# Editing a minibinder against an Asanoa ferruginea anti-anti-sigma factor

The target is an anti-anti-sigma factor from Asanoa ferruginea, possibly a single domain of it.

Target sequence: MAYAAGGNGRISISGDLGASSHLSIAVHRGPSTARVVAIGEVDTNSAEQLGAAVSGVLGGPPTALTIDVAGVTFLDTAGIFVLVRAHIFATDQGSTATVVNCQPPVRRVLEIAGIFLLLTDQ

Starting binder: MSERTREAARRLIELLEEQARYAEEQNEYYRENGYGERSEEYRRDAEKYKELLRQAREEVEEE

This is the structural model for those sequences.
Amino acid sequence: MAYAAGGNGRISISGDLGASSHLSIAVHRGPSTARVVAIGEVDTNSAEQLGAAVSGVLGGPPTALTIDVAGVTFLDTAGIFVLVRAHIFATDQGSTATVVNCQPPVRRVLEIAGIFLLLTDQ
Amino acid sequence: MSERTREAARRLIELLEEQARYAEEQNEYYRENGYGERSEEYRRDAEKYKELLRQAREEVEEE
């Protein structure tokens, strides 16, 4: 039986709606910090899952958000949209959103797009 | 919004425009050549990129 019973915030009883996009998200919140951990592929089918998790964090009090992409193996333009939007939204709200642990494929994508330094703590 | 953030947002808009245009061109090409299933895949991608583009433009224009 293949279903997602664990994980943070998303449970599918008969199917892996959140996990069938090959992306898993965990959210860890502190008083003024938060960490969103993404594992898998961020593409047009999964990017909104990441976006929803980030929006949930940034919709509250000012927060230093870390988006941990150590487990992200693929990122397309929809993923770039989510990350840039997160940065813009955080900055407008007096928060921060920093992408960390980019693996080589993701780093290359962000560098080619010209946004790697903007999104990371270099 | 900082200058770097504005520049990144404009770059994102350019990337989304390119992806939407590419998907539309592929949709039309495959439709005209009888590959309806592949054409439909590109049509769906084009719709997704156009929606993301609309959202990105709205957020930038609030400045």

All structures and outcomes here are model predictions, untested by experiment.

## The two binder helices and the target surface from A78 to L118

The first variant makes A8F and R11F in the binder's first helix. A8 grazes target V84, I115 and L118, while R11 hydrogen-bonds to the backbone of target A113. The predicted consequence for complex formation is a loss, and the starting binder remains the working design. The model cannot place the variant reliably. A rigid ring may be too bulky at position 8, and F11 cannot donate arginine's side-chain hydrogen bond, but either edit could be responsible.

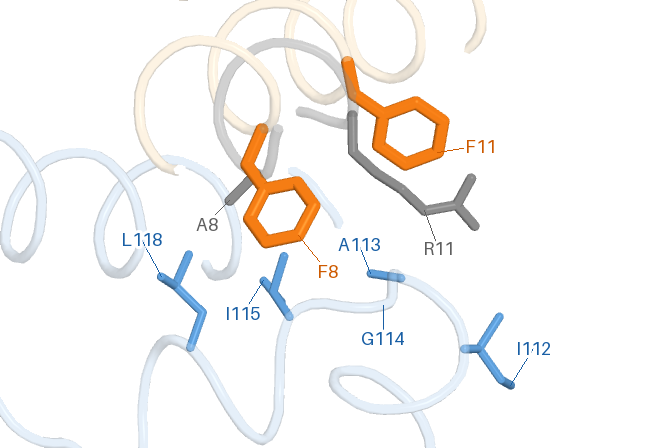
A8F and R11F near target A113, I115 and L118, with old side chains gray, new ones orange and target residues blue. These views use one predicted model apiece and draw its polar contacts as dashes; the text follows the consensus of the predictions, so the two can differ.

Next come R4I and L52K. Binder R4, in the first helix, brushes target L118; L52, in the second, rests on target A78 and F81. Model output for the pair is impaired binding, so neither edit is kept. No dependable binding geometry emerges. A charge against that nonpolar patch is a plausible cost, though R4I may contribute.

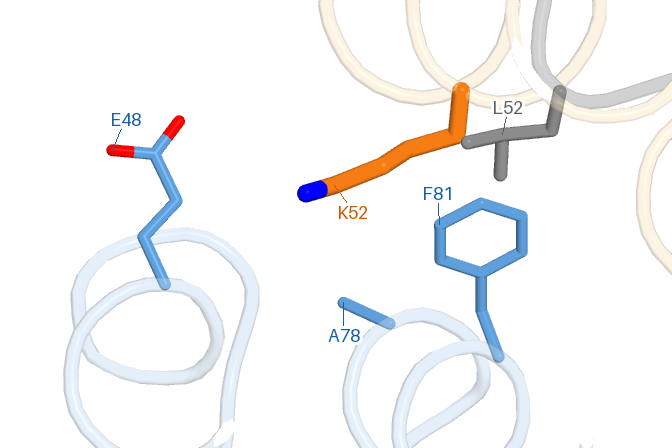
L52K with target E48, A78 and F81.

R11K and L12F alter neighbors in the first helix, where R11 bonds to the target A113 backbone and L12 nestles against target I80, F81 and V84. Predicted binding suffers, and the pair is dropped. The variant's placement is uncertain. Phenylalanine may crowd a site that leucine already fills, or the shorter lysine may miss the backbone bond.

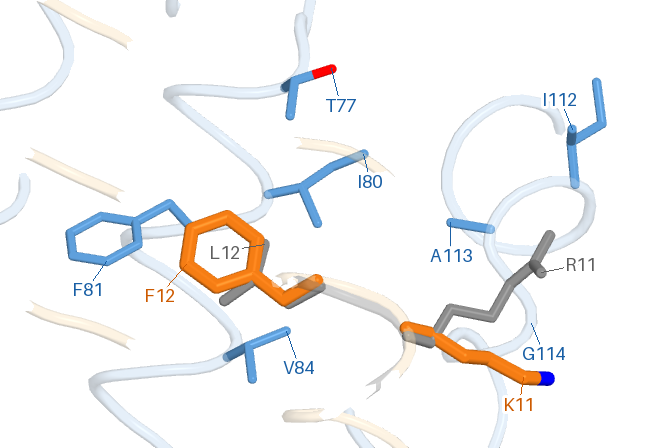
L12F and R11K, overlaid on the earlier design's pose, with target I80, F81, V84 and A113.

R4M replaces the arginine that brushes target L118, and E59Y replaces a second-helix glutamate that forms a salt bridge with target R85. Put simply, the binder is expected to stick less tightly, and both edits are discarded. With no trustworthy complex to inspect, the cause stays open: both remove a charge, and their effects cannot be separated.

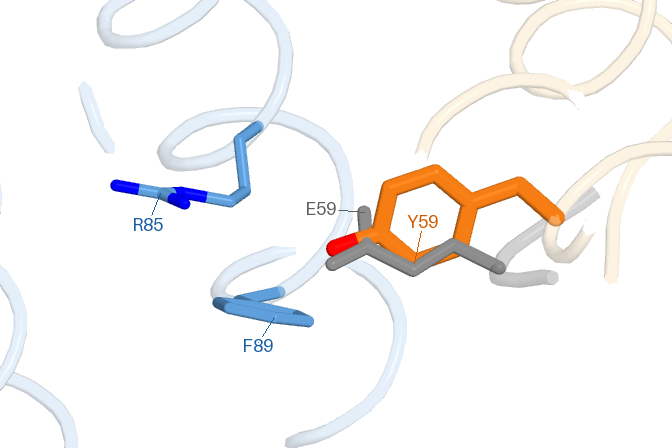
E59Y with target R85 and F89.

The next variant combines A8L and Q19S in the first helix. A8 only skims target V84, I115 and L118, and Q19 lies against target T77. The computed consequence is a large gain, and this becomes the working design. L8 settles among target V84, H87, I115 and L118. S19 keeps the T77 contact and adds a hydrogen bond to it, while binder T5 gains contact with target T91. Leucine probably fills hydrophobic space that alanine leaves empty, with more freedom to adjust than a ring, although serine may share the credit.

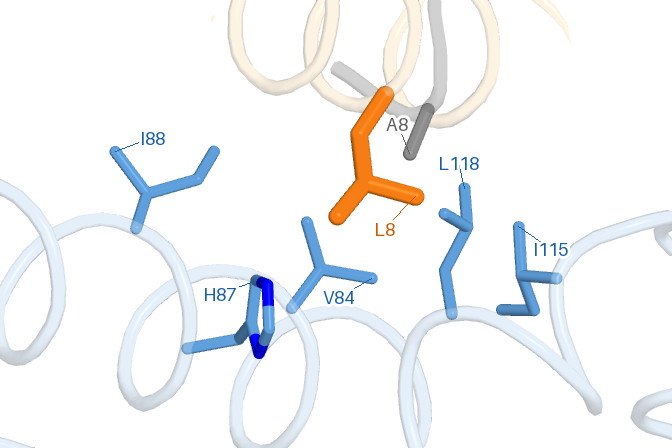
A8L with target V84, H87, I115 and L118.

E7I changes a first-helix residue with no lasting target contact, and L52Q changes the leucine on target A78 and F81. The model reports improved binding, and both edits carry forward. Q52 retains those contacts and adds a hydrogen bond to the A78 backbone; I7 lightly touches target L118. Binder R4 now lies against target H87 and bonds to the L118 backbone, and binder L8 reaches target L119. Glutamine may suit this site because its carbon chain covers nonpolar surface while its uncharged amide finds a partner, though the gain could also come from the changes along the first helix.

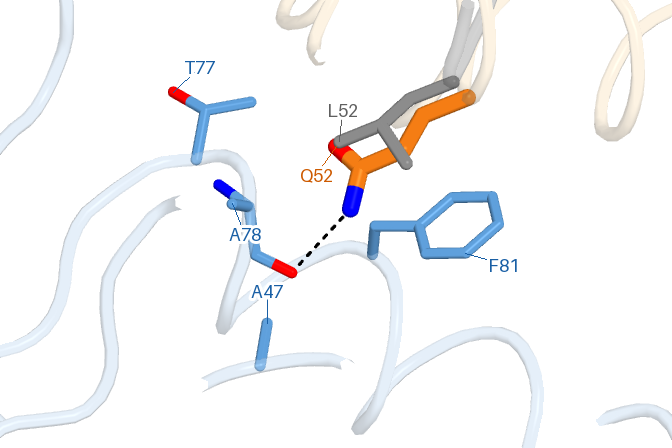
L52Q with target T77, A78 and F81.

R4K and Q52G follow. Binder R4 contacts target H87 and L118 and bonds to the backbones of L118 and D121, while Q52 covers target A78 and F81 and bonds to the A78 backbone. Predicted binding suffers severely, and the working design stands. The model finds no convincing placement. Glycine removes the whole side chain at 52 and can loosen a helix, making it the likelier cause.

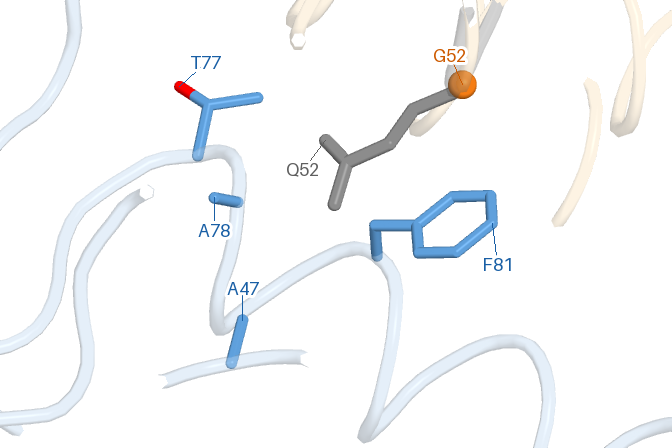
Q52G, overlaid on the earlier design's pose, with target T77, A78 and F81.

T5G removes a first-helix side chain touching target I88 and T91. Its companion, Q55I, replaces a second-helix glutamine that lies on target F81 and hydrogen-bonds to target R85. This binder is predicted to stick more tightly and becomes the working design. G5 just grazes I88, which binder M1 now contacts, and I55 keeps F81 without the R85 bond. Isoleucine may be a better partner for the aromatic ring, and glycine may let the binder's tip settle closer; neither is tested alone.

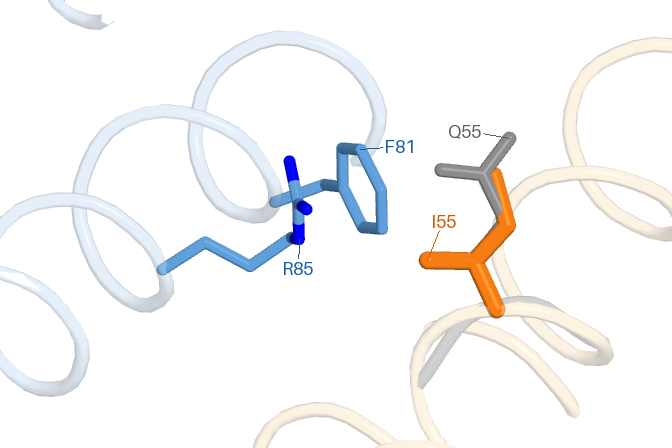
Q55I with target F81 and R85.

## The edges near target D121 and T44

R4K is now paired with D45K. In the working design, binder R4 has a salt bridge to target D121 as well as its H87 and L118 contacts and two backbone bonds. Binder D45, in the second helix, touches and hydrogen-bonds to target T44. The computed consequence is no real difference, so the working design stays. K4 keeps L118 and the salt bridge, and K45 touches T44 without bonding. Binder K48 gains a salt bridge with target E48, perhaps offsetting the lost hydrogen bonds.

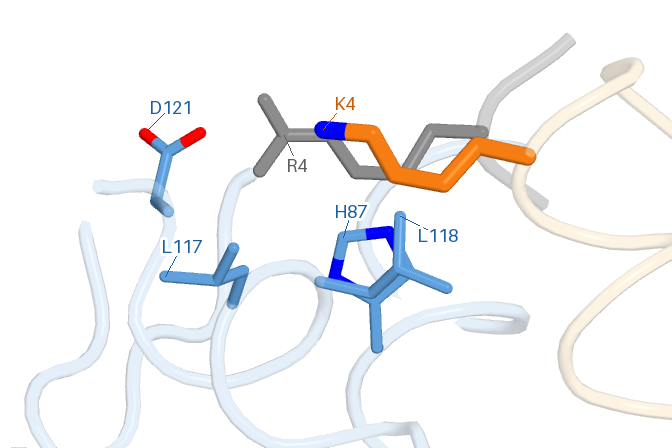
R4K with target H87, L118 and D121.

S2T accompanies R4K next. Binder S2, in the opening loop, skims target T91, and R4 spans target H87, L118 and D121. Model output is essentially unaltered binding, and neither edit is adopted. T2 brushes target T91 and D92. K4 holds H87, L118 and the L118 backbone bond but loses D121, which suggests that this salt bridge is dispensable.

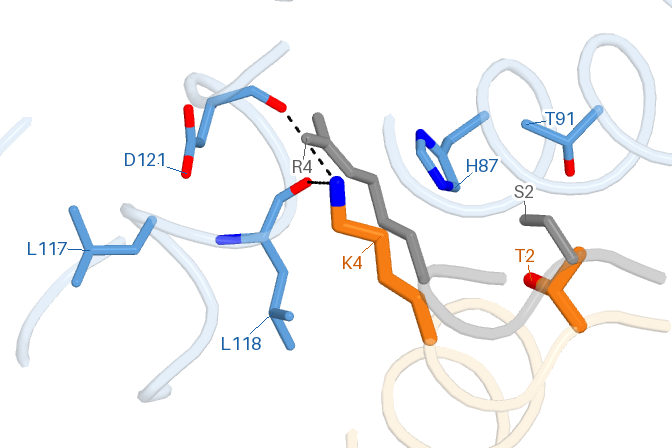
R4K and S2T with target H87, T91, L118 and D121.

Another variant joins R4K, at the same H87, L118 and D121 site, to E14P, at a first-helix position with no steady target contact. Modelled binding suffers, and the variant is set aside. K4 keeps H87 and L118 but bonds to the backbone of target Q122. P14 makes no steady contact either, yet binder R11 shifts from target A113 to G114, and binder L15 loses target I80. Since R4K is tolerated in other pairings, proline probably does the damage by distorting the helix that carries these residues.

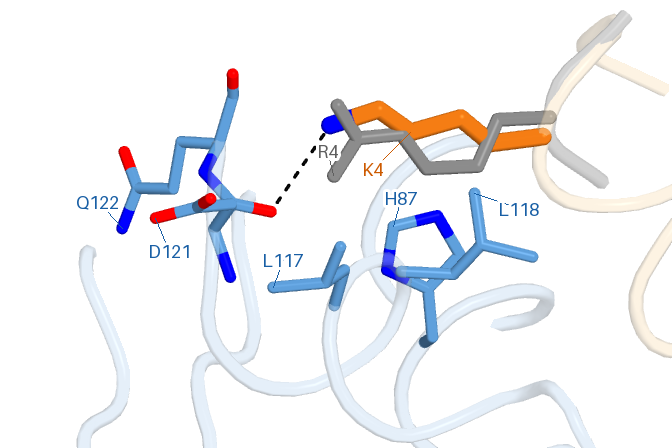
R4K with target H87, L118, D121 and Q122.

R4K, again changing the arginine beside target H87, L118 and D121, comes with R44H, at a second-helix position lacking a persistent contact. The binder is expected to stick about as before, and the working design is retained. K4 keeps H87, L118 and the L118 backbone bond while giving up D121. Binder H44 hydrogen-bonds to target N45, and binder K48 pairs with target E48. These peripheral polar contacts probably earn little, since water competes for them.

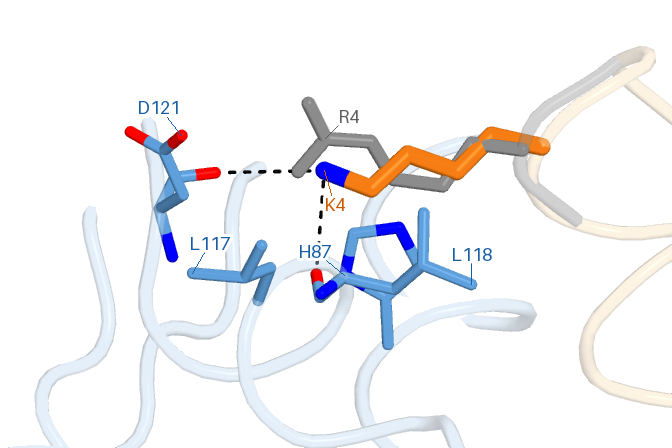
R4K with target H87, L117, L118 and D121.

A9L enlarges a first-helix alanine that grazes target V84 and I88, while D45K replaces the aspartate bonded to target T44. The predicted consequence is no appreciable change, and neither is kept. L9 rests on I88, and K45 touches T44 without a hydrogen bond. Binder K48 forms a salt bridge with target E48, but binder E51 also sits near that like charge. Small gains and costs may cancel.

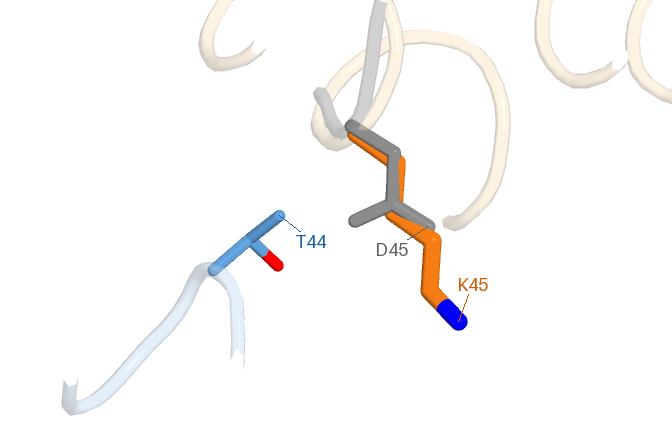
D45K with target T44.

## The target face around F81 and I88

G5M and L8F both add bulk to the first helix. G5 skims target I88, and L8 sits among target V84, H87, I115, L118 and L119. The model reports greatly impaired binding, so both edits are dropped. It cannot settle on a bound arrangement. Phenylalanine at 8 again accompanies a loss, consistent with a pocket sized for leucine, though methionine at 5 could also obstruct the approach.

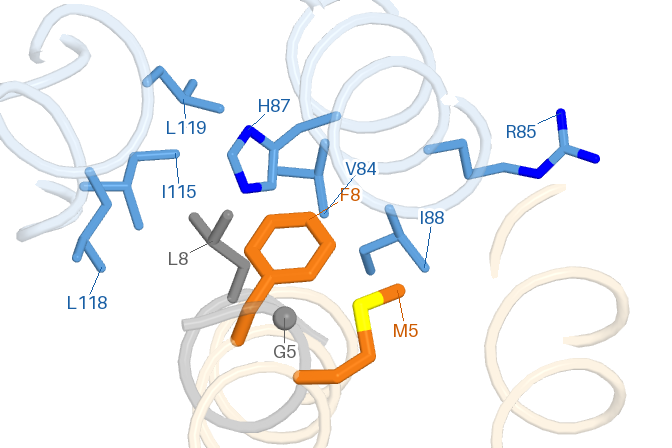
L8F and G5M, overlaid on the earlier design's pose, with target V84, H87, I88, I115 and L118.

K48Q and E59W change the second helix, where K48 touches target T44 and E59 makes its salt bridge with target R85. Predicted binding is largely unaffected, and the working design stays. Q48 keeps T44 and bonds to its backbone, W59 spreads over target F81, R85 and I88, and binder Q52 loses its bond to target A78. Added surface contact may compensate for the missing polar links. An aromatic residue can apparently fit at 59, so ring bulk alone is unlikely to explain the earlier loss with R4M and E59Y.

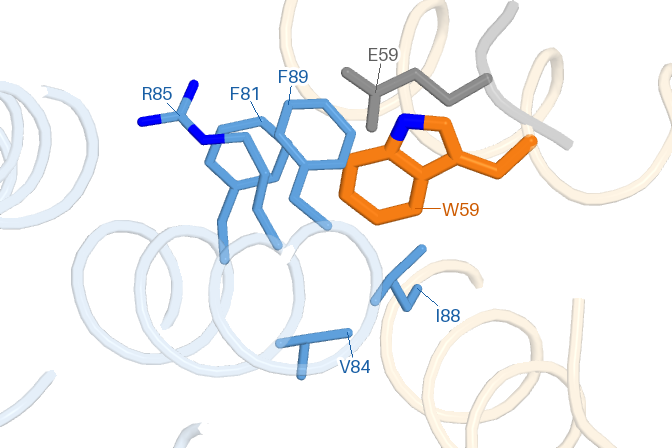
E59W with target F81, R85 and I88.

M1F and I7F put rings at the binder's tip and in its first helix, where M1 lies on target I88 and I7 now lies on target L118. This binder is modelled to stick much as before, and is not carried forward. Each ring keeps its predecessor's partner. Binder L8 gains target I88, but R4 loses its bond to the target L118 backbone and L15 loses target I80. Binder K48 and E51 both approach target E48, one attracted and one repelled. Positions 1 and 7 seem open enough to accept rings without profiting from them.

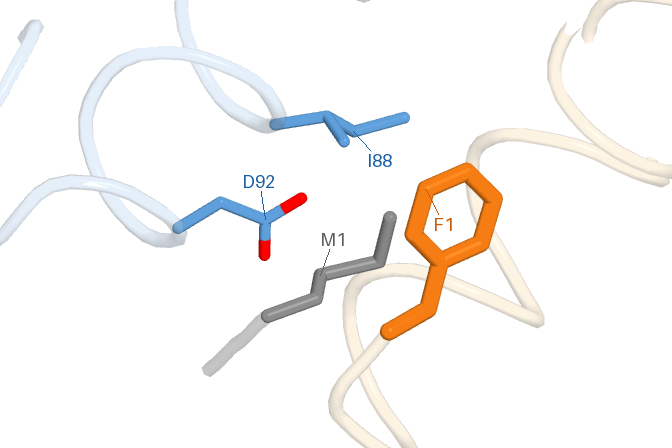
M1F with target I88 and D92.

G5W and Q52D replace the glycine beside target I88 and the glutamine that covers target A78 and F81 and bonds to the A78 backbone. The computed consequence is a large loss, leaving the working design in place. No reliable complex is obtained. Tryptophan may not fit at 5, while aspartate brings a shorter, charged side chain to a nonpolar patch and cannot donate a hydrogen bond as glutamine can.

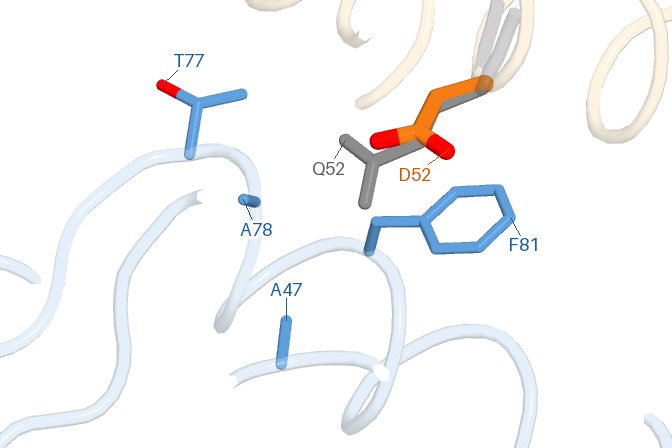
Q52D, overlaid on the earlier design's pose, with target T77, A78 and F81.

G5F and Q52V edit the same binder positions, next to target I88 and on target A78 and F81 respectively. Model output is severely impaired binding, and neither is kept. The placement is again uncertain. Valine is nonpolar but may lack the reach of leucine or glutamine, and bulk at 5 remains an equally plausible cause.

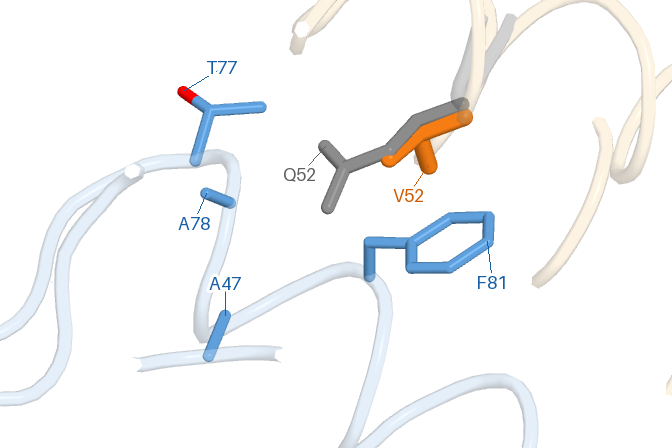
Q52V, overlaid on the earlier design's pose, with target T77, A78 and F81.

## The whole interface

The best design carries T5G, E7I, A8L, Q19S, L52Q and Q55I. It is predicted to bind far better than the starting binder, with a confidently modelled interface.

Final binder: MSERGRILARRLIELLEESARYAEEQNEYYRENGYGERSEEYRRDAEKYKEQLRIAREEVEEE

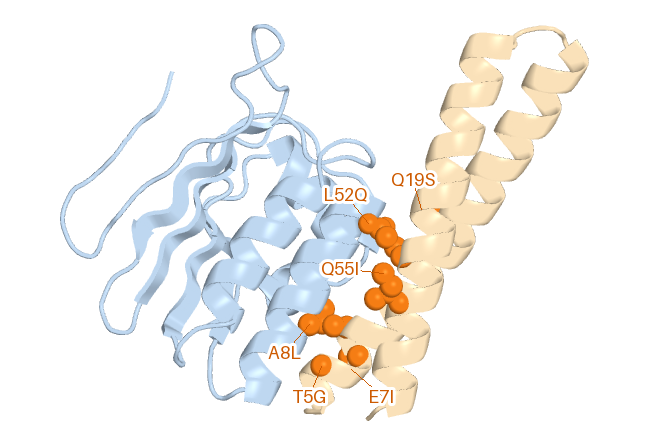
The final complex, with the target pale blue, the binder pale orange and side chains that differ from the start as orange spheres.

The predictions favor a hydrophobic core of moderately sized side chains. Binder L8 fills the pocket formed by target V84, H87, I115, L118 and L119. Binder L12 and L15 cover target I80, F81, V84 and A113 between them, and I55 adds to the cover on F81. At 52, an uncharged side chain long enough to span target A78 and F81 appears preferred, with glutamine also offering a backbone bond.

Around that core, the favored design has hydrogen bonds from binder R11 to the target A113 backbone, S19 to target T77, and Y49 to target D76. Position 4 accepts arginine or lysine, and position 5 does well with glycine. Substitutions tried at 1, 2, 7, 9, 44, 45, 48 and 59 can be tolerated, but extra contacts there do not dependably improve predicted binding.

The predictions argue against phenylalanine at 8 or 12, bulk at 5, charged or short residues at 52, replacing R11, and proline within the first helix. Because every variant carries two edits, these preferences are inferences from pairs, firmest where the same pattern recurs.